The site on this DUF1152 domain-containing protein from Sulfolobaceae mixes greasy and charged chemistry. Hydrophobic side chains and tyrosines lie among lysines, aspartates and open stretches of backbone, so a binder has to cover nonpolar surface while offering partners to the polar groups it takes out of water.

Target sequence: MTFKFKVRTQIIHAKSRAYYFSLAYSCKKYKVPKSILSNMKAFVFGIGGGGDILSALLPYVYYKRLGYEVKLGAVVWERYVEDPLPGPICKEDLVNFEEINDYVYKVRSNSYAIRGDLKVVPQLMRVLKVVNDYGFAICNKGGDIGMSEALNDLIDKEKFDLVIGVDAGGDVLANGGEKGLGSPLIDSISLASLVSLKVKSILGIIGAGSDGELDYEYILRRISEVAKIGGLLDSKGIDNDVANLMGEALKIVNTEASRIPFEAFHGLYGEVKIRNGTRKVYVNPVSSVMFFLDPKKLAQISGIYKIVAGSRSLDEANEKFHRYGIYTEYDFEKDLFEKFGFNSRNATYDELQRIREEGISRVKSGNVFNS

Starting design, a 63-residue minibinder: MSEAARIVIENLAKERGFKVSEVRIIPIPEDDGSTLYELNLANGRILYVHISAIMEIDIYEPQ

The predicted pose of the binder on its target:
Amino acid sequence: MTFKFKVRTQIIHAKSRAYYFSLAYSCKKYKVPKSILSNMKAFVFGIGGGGDILSALLPYVYYKRLGYEVKLGAVVWERYVEDPLPGPICKEDLVNFEEINDYVYKVRSNSYAIRGDLKVVPQLMRVLKVVNDYGFAICNKGGDIGMSEALNDLIDKEKFDLVIGVDAGGDVLANGGEKGLGSPLIDSISLASLVSLKVKSILGIIGAGSDGELDYEYILRRISEVAKIGGLLDSKGIDNDVANLMGEALKIVNTEASRIPFEAFHGLYGEVKIRNGTRKVYVNPVSSVMFFLDPKKLAQISGIYKIVAGSRSLDEANEKFHRYGIYTEYDFEKDLFEKFGFNSRNATYDELQRIREEGISRVKSGNVFNS
Amino acid sequence: MSEAARIVIENLAKERGFKVSEVRIIPIPEDDGSTLYELNLANGRILYVHISAIMEIDIYEPQ
Repeated sequence: MTFKFKVRTQIIHAKSRAYYFSLAYSCKKYKVPKSILSNMKAFVFGIGGGGDILSALLPYVYYKRLGYEVKLGAVVWERYVEDPLPGPICKEDLVNFEEINDYVYKVRSNSYAIRGDLKVVPQLMRVLKVVNDYGFAICNKGGDIGMSEALNDLIDKEKFDLVIGVDAGGDVLANGGEKGLGSPLIDSISLASLVSLKVKSILGIIGAGSDGELDYEYILRRISEVAKIGGLLDSKGIDNDVANLMGEALKIVNTEASRIPFEAFHGLYGEVKIRNGTRKVYVNPVSSVMFFLDPKKLAQISGIYKIVAGSRSLDEANEKFHRYGIYTEYDFEKDLFEKFGFNSRNATYDELQRIREEGISRVKSGNVFNS
Repeated sequence: MSEAARIVIENLAKERGFKVSEVRIIPIPEDDGSTLYELNLANGRILYVHISAIMEIDIYEPQ
């Protein structure tokens, strides 16, 4: 049954918080049946590549419980240990997929990539096997503009009402110059795209500091800075339903950073070593809590957003970082592949460190004086 | 009024069997990302629909 009703928008001058509070205390609250939300659709995606898709299972479970139809996705960019070729996986690499547009593809658990002679099964497809559904692979080769246009086209075709991007570790909160920041590029493009979507968009942050790049206290302080300008929207912890689903996914998903929230829910506490003892992370119960942020508010105080905004290709976005002397994860992957080719997963920690140090020095000396 | 809000209000009216005669948008001064709708029903009742900044729905009726 379709209702037609007259909408008279009478903009009553801003109501005080006390008036709003009075409604909550003086009204009968009704239970909202799931049927009210059954025509609502949400898209939840991992923004940073690799294992971020695991952390997307928190809002996936939550919004399905509310009654939404929920679809999963990810920026498909695997770490060098899974995929030695630099850069994202895009349509030219994929098998068993349907092209939605230039940068977004419908994929299933039997989708995979061919990278040189190597078969790569992205973490997205592994999660899709666990939830037994199709999802959307995102290629960020179009930069900010290409990704946001591709996502807005997907929103129109799928009728999504809500988009949630998820980052495990919190590097998306960086300004770009922080000591220890190793992966600003992918997150920055995803943030810029979330800012430009035509429907409500949310950025979820979980596992503060869990990738061992930025300190957990710094990440929490950045969340507080977003909150000061009204950008902290909510927080939700992992619960037993989310943990059960994450536990099933972790049998086949390869991740260290996105595993930390799951382990924190199960009592892991203190300093933990990752990456074969080469990185330390601090784990506590807050590691299992997702903070929901307004990406437009974050963008107002985000250095990495300001750097990447308006880019029309991945290479352009990366060059914009070079103008600020910032060495990116894409630079690292290219340098690693140049030295080791397909044997890069065999590189020692000392070799990785030297590549990073030389690359950082190269980018800083080349760009500081040319801008 | 957002398309999401219209869908929610229409589904609510269908589920509860009421007719909405007017919808008023009540702005929240702190811009917390939420929206409050006042639904004036044909029978004279008033309902409030709150859509949170993360698109959770709550429904209230004055007593």

Every structure and binding outcome here comes from computation rather than experiment.

In the starting model, the binder's helix lies against target I36 and M40, its fourth strand runs along target K28 to Y30, and the loop before that strand reaches target L233 and F292. Each round applies a pair of mutations to the running best, so the outcome belongs to the pair.

## Round 1: I26R+I57V

Binder I26, in the first strand, has no lasting contact with the target, while I57, in the fourth, rests on target L37. In the prediction, I26R+I57V appears to boost binding, and both mutations are carried forward.

V57 still reaches target L37, and R26 finds no stable partner. The pose shifts, and binder M55 now meets target D161. A better overall seating may be the reason, since the contacts of the mutated residues do not explain the gain.

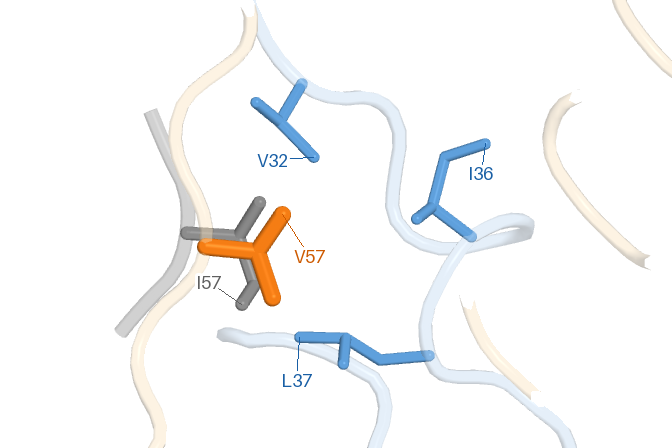
I57V beside target V32, I36 and L37, with the old side chain in gray, the new one in orange and target residues in blue. In every panel, a dashed line is a polar contact in that particular model; the discussion ignores those that don't recur across predictions.

## Round 2: L36V+Y60E

Binder L36, in the second strand, makes no consistent contact in this pose. Y60, in the fourth strand, lies against target C27 and K29. Relative to the running best, L36V+Y60E greatly weakens the modelled association and is dropped.

The variant cannot be placed reliably, so its contacts are unknown. Glutamate might seem to suit a neighbouring lysine, but it probably cannot replace the packing of an aromatic ring. L36V may also disturb the binder's sheet.

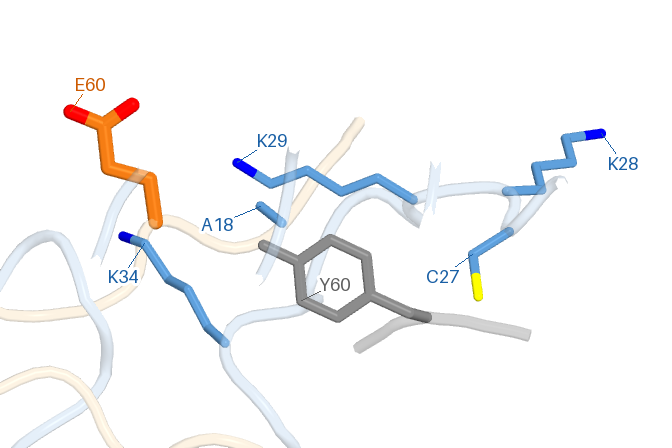
Y60E, with the variant laid onto the earlier design's pose, near target A18, C27, K28, K29 and K34.

## Round 3: E30F+P62D

Binder E30, in the first strand, only grazes target R17, and P62, near the C terminus, sits on target C27. Compared with the running best, E30F+P62D is predicted to roughly preserve affinity, and it is not adopted.

F30 lies against target R17 and Y20, and D62 stays on target C27. Either the new ring contacts are worth little or the aspartate offsets them.

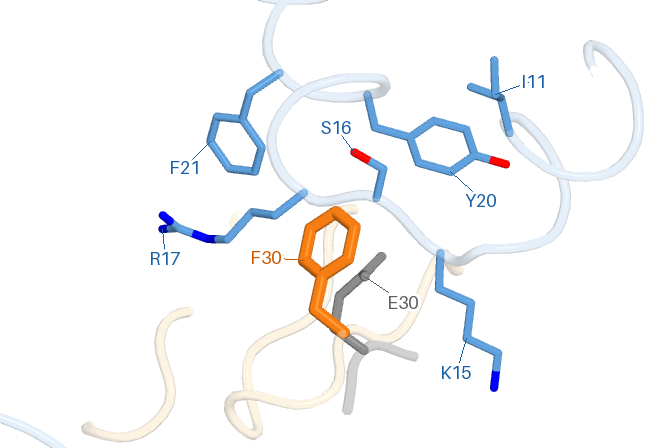
E30F among target I11, K15, S16, R17, Y20 and F21.

## Round 4: P27E+E30L

Binder P27, in the first strand, has no regular target partner, and E30 again just brushes target R17. The model suggests that P27E+E30L enhances recognition of the target, and the variant becomes the running best.

L30 settles against target K15 and Y20, while E27 makes no persistent contact. Leucine plausibly suits the nonpolar surface formed by a lysine's carbon chain and a tyrosine ring. Removing proline may also help the strand by restoring a backbone NH.

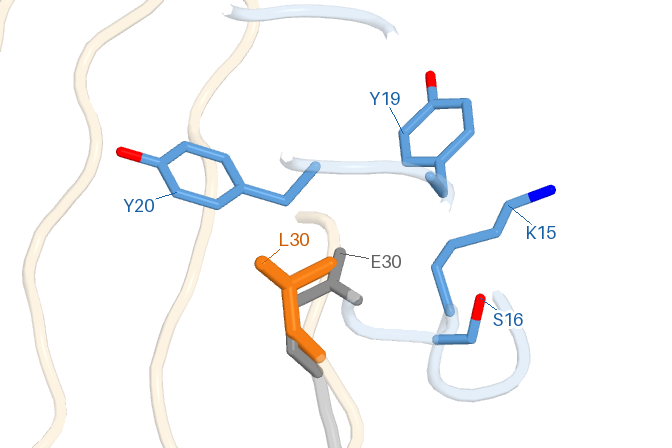
E30L, with the old binder laid onto the new pose, beside target K15, S16, Y19 and Y20.

## Round 5: R16M+A53P

Binder R16, in the helix, leans on target Y30. A53, in a loop, touches target L233 and hydrogen-bonds through its backbone to target K200. The R16M+A53P variant is computed to bind about as strongly as the running best, which stays in place.

Both new residues keep the old contacts, and binder R45 gains a hydrogen bond to target Y30. Methionine probably stands in for arginine's aliphatic stem, and the loop seems to accommodate proline.

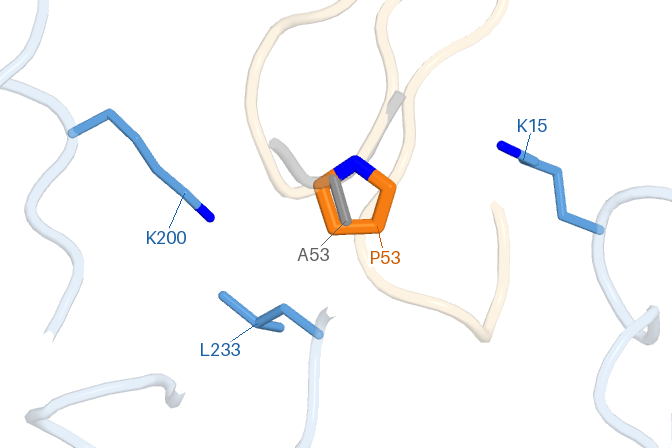
A53P with target K15, K200 and L233.

## Round 6: V8F+D32A

Binder V8, in the helix, lightly touches target I36 and L37, and loop residue D32 forms a salt bridge with target R17. In the calculation, V8F+D32A appears to compromise binding severely and is discarded.

F8 presses on target I36 and L37, but A32 loses hold of the arginine. Binder V57 picks up target V32, while M55 leaves target D161. The lost charge pair is a likely cost, and the bulky ring may also nudge the helix out of position.

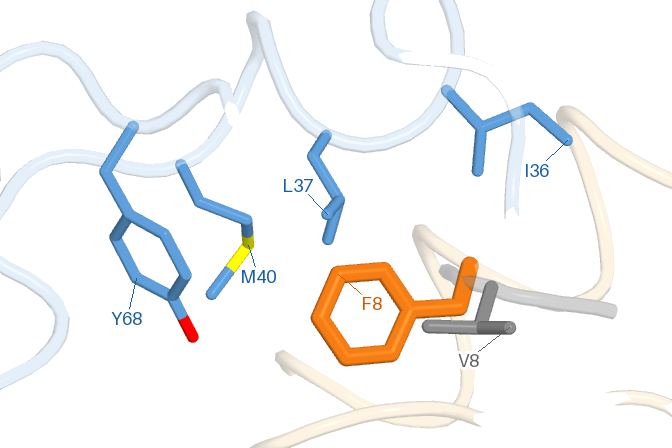
V8F next to target I36, L37, M40 and Y68.

## Round 7: R24K+Y48H

Binder R24, in the first strand, skims target R8, and Y48, in the third, covers target L23 and C27. Against the running best, R24K+Y48H weakens the predicted association and is not kept.

Neither new residue holds a contact. Histidine is shorter and more polar than tyrosine, so leaving that hydrophobic patch uncovered is the likelier cause.

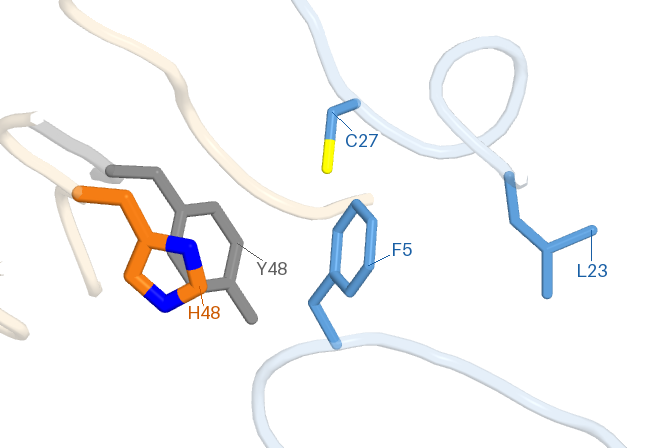
Y48H with target F5, L23 and C27.

## Round 8: L30V+I54Y

Binder L30 rests on target K15 and Y20. Loop residue I54 nestles among target I202, L233, D234 and F292, with a backbone hydrogen bond to target Y63. L30V+I54Y is predicted to reduce affinity sharply, so the running best stands.

V30 no longer reaches its partners. Y54 keeps the hydrogen bond but loses target I202 and F292, and its binder neighbours A53 and M55 also shed contacts. New contacts around the fourth strand do not compensate. Valine is probably too short for its patch, and tyrosine too large for its pocket.

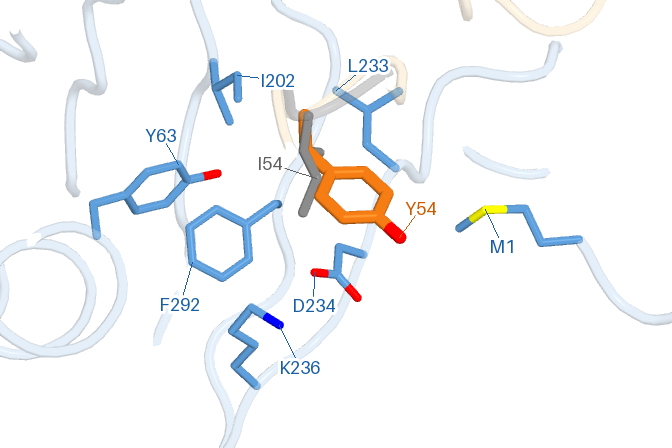
I54Y among target M1, Y63, I202, L233, D234, K236 and F292.

## Round 9: L12Q+L30F

Binder L12, in the helix, contacts target I36, and L30 lies on target K15 and Y20. The model suggests that L12Q+L30F hinders recognition, and the pair is set aside.

Q12 disengages, and binder N11 loses its hydrogen bond to the backbone of target I36. F30 retains only target Y20. Although binder D58 gains a salt bridge with target K31, the polar glutamine probably loosens the helix, and phenylalanine may fit less well than leucine.

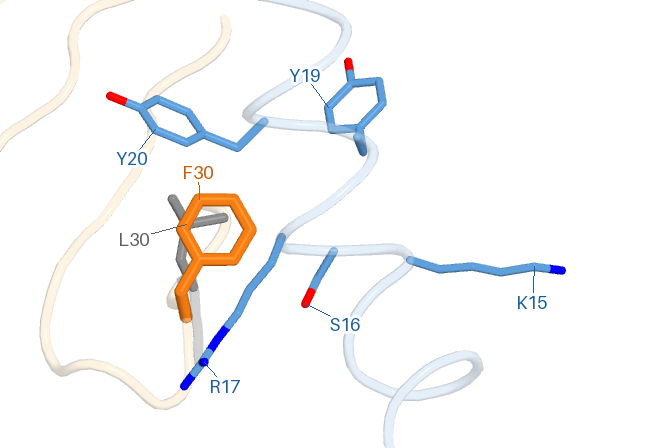
L30F beside target K15, S16, R17, Y19 and Y20.

## Round 10: I54D+E61Y

Binder I54 occupies the pocket lined by target I202, L233 and F292. E61, in the fourth strand, pairs its backbone with target K28 and both touches and hydrogen-bonds to target Y30. The I54D+E61Y variant is expected to bind far less strongly than the running best and is dropped.

No trustworthy pose emerges. Aspartate would put a negative charge in a mostly nonpolar pocket beside target D234, a likely penalty, though E61Y may contribute too.

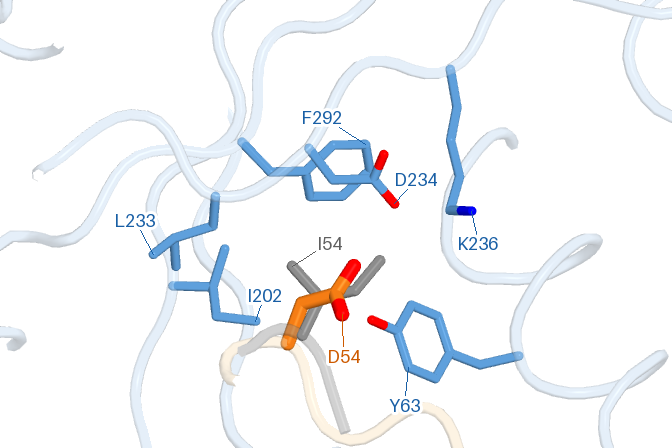
I54D with target Y63, I202, L233, D234, K236 and F292.

## Round 11: E15D+H50F

Binder E15, in the helix, touches target P33. H50, in the third strand, lies against target Y20 and hydrogen-bonds to it. As modelled, E15D+H50F appears to be neutral, and the running best is unchanged.

The shorter D15 only brushes target P33, S35 and I36, while F50 trades target Y20 for R17. The old contacts may be dispensable, or the new packing may balance their loss.

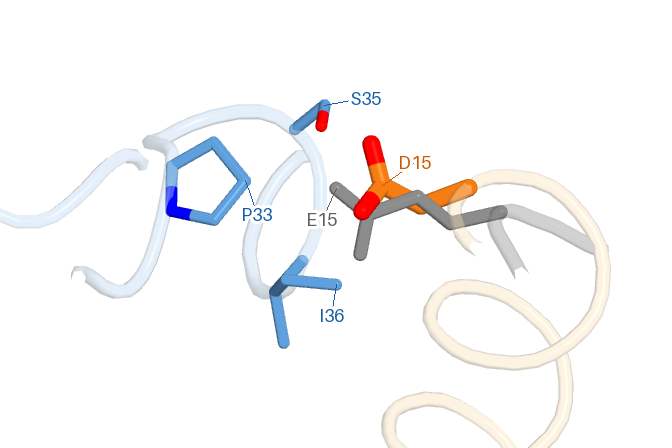
E15D near target P33, S35 and I36.

## Round 12: L30F+E61K

Binder L30 sits on target K15 and Y20, and E61 hydrogen-bonds to target Y30 and the backbone of target K28. Relative to the running best, L30F+E61K weakens the computed association and is not retained.

F30 spreads over target R17, Y20 and F21 but leaves K15. K61 keeps the backbone pairing and the packing, yet loses the hydrogen bond to target Y30. Lysine cannot accept that bond and may be repelled by nearby target lysines. Phenylalanine could share the blame, as none of the variants carrying it at position 30 improves.

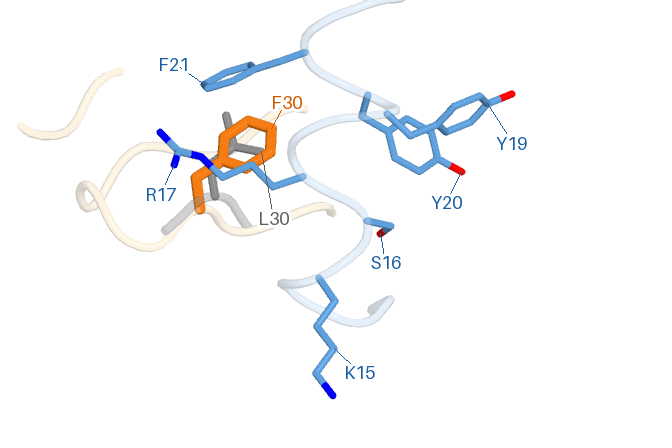
L30F among target K15, S16, R17, Y19, Y20 and F21.

## Round 13: I7K+P62K

Binder I7, in the helix, lies against target N39 and M40, and P62 rests on target C27. Compared with the running best, I7K+P62K is predicted to enhance affinity, and both mutations are carried forward.

K7 keeps the packing and adds a hydrogen bond to the backbone of target N39 and a salt bridge with target D161. Binder M1, R6 and E10 gain contact with target F5, while K62 hardly reaches target C27. Position 7 is the likelier source of the gain, since lysine offers both a nonpolar stem and a charged tip, but it is not tested alone.

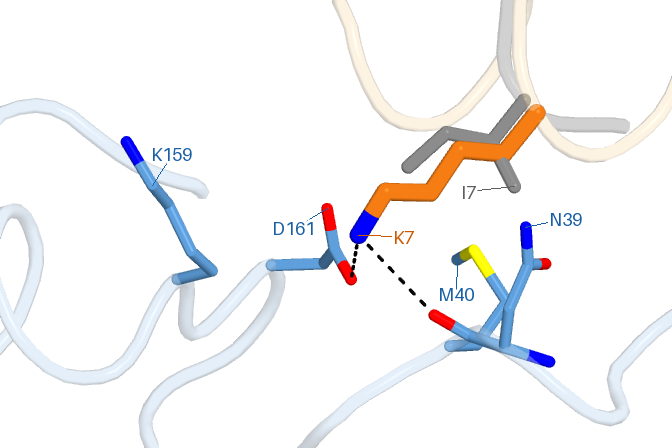
I7K with target N39, M40, K159 and D161.

## Round 14: V8W+V23W

Binder V8 grazes target I36, L37 and M40, and loop residue V23 has no stable contact. The model suggests that V8W+V23W strongly hinders recognition, and the pair is discarded.

W8 bears on those same residues, and W23 skims target V7 and R8. Binder K7, however, loses target N39, and E10 loses target F5. As in round 6, a large ring at position 8 may wedge the helix away from its other partners.

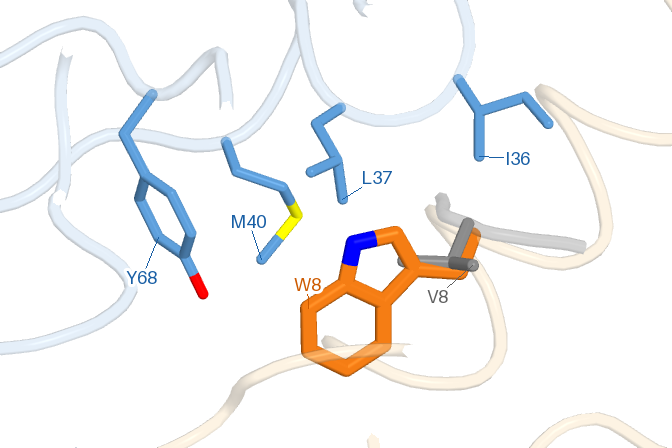
V8W next to target I36, L37, M40 and Y68.

## Round 15: R26P+G33N

Binder R26 now lies against target Q10, and G33, in the second strand, is in faint contact with target K200. The R26P+G33N variant is predicted to bind less strongly than the running best and is not adopted.

P26 meets target I12 instead, and N33 brushes target G230 and L233. Binder I28 loses target Y19, and helix contacts move from target F5 to F3. Proline may distort a strand that runs beside the target's backbone, and replacing glycine could add strain.

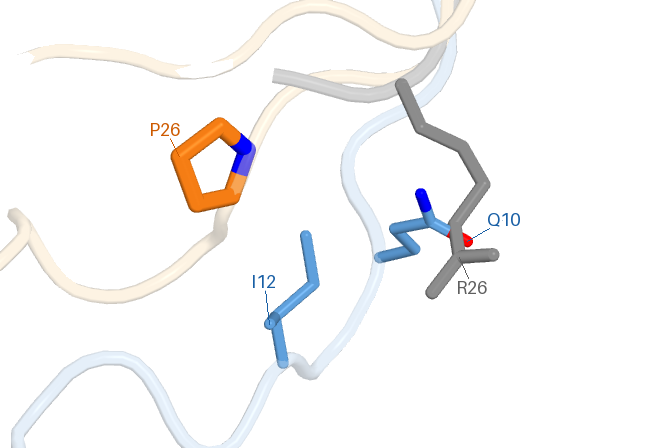
R26P, with the old binder laid onto the new pose, beside target Q10 and I12.

## Round 16: E15H+D31I

Binder E15 hydrogen-bonds to target S35 and touches target I36. Loop residue D31 rests on target S16 and hydrogen-bonds to the backbone of target K15 and R17. In the prediction, E15H+D31I appears to leave binding about the same, and it is not kept.

H15 lies on target P33 and I36. I31 contacts target I12, H13 and S16, with a backbone hydrogen bond to the last, while binder M1, R6 and E10 release target F5. The added packing may roughly repay what is lost.

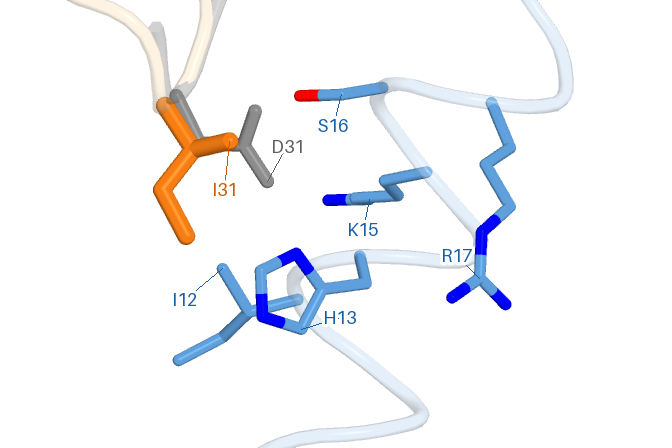
D31I among target I12, H13, K15, S16 and R17.

## The overall best

The best design is the round 13 variant, I7K+I26R+P27E+E30L+I57V+P62K relative to the start. It is predicted to bind far better than the starting design, with a confidently modelled interface.

Final sequence: MSEAARKVIENLAKERGFKVSEVRIREIPLDDGSTLYELNLANGRILYVHISAIMEVDIYEKQ

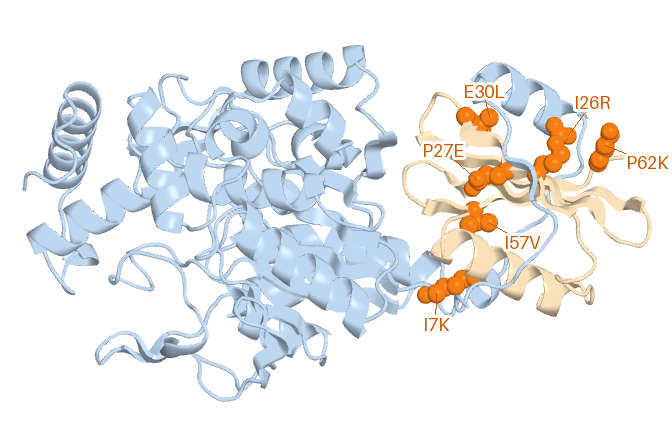
The whole final complex, with the target in pale blue, the binder in pale orange and side chains that differ from the start as orange spheres.

## What this target wants

Because the mutations come in pairs, preferences at single positions are inferences. The predictions favor hydrophobic side chains matched in size to each patch: binder I54 in the pocket of target I202, L233 and F292, binder L30 on target Y20, and binder L12 on target I36, with a small residue such as valine at position 8. Tyrosines are favored at binder positions 48 and 60, around target C27.

They also favor polar groups with specific partners: binder K7 with target D161 and N39, binder D32 with target R17, and binder E61 with target Y30. Backbone pairing ties the binder's first strand to target R8 and Q10, and its fourth to target K28 and Y30. Binder positions 15, 16, 31, 50, 53 and 62 seem to tolerate the changes tried.

The predictions disfavor large rings at binder position 8, tyrosine or aspartate at 54, proline at 26, and more polar replacements at 12, 48 and 60. Extra contact from a bigger side chain is not enough if its neighbours lose their own.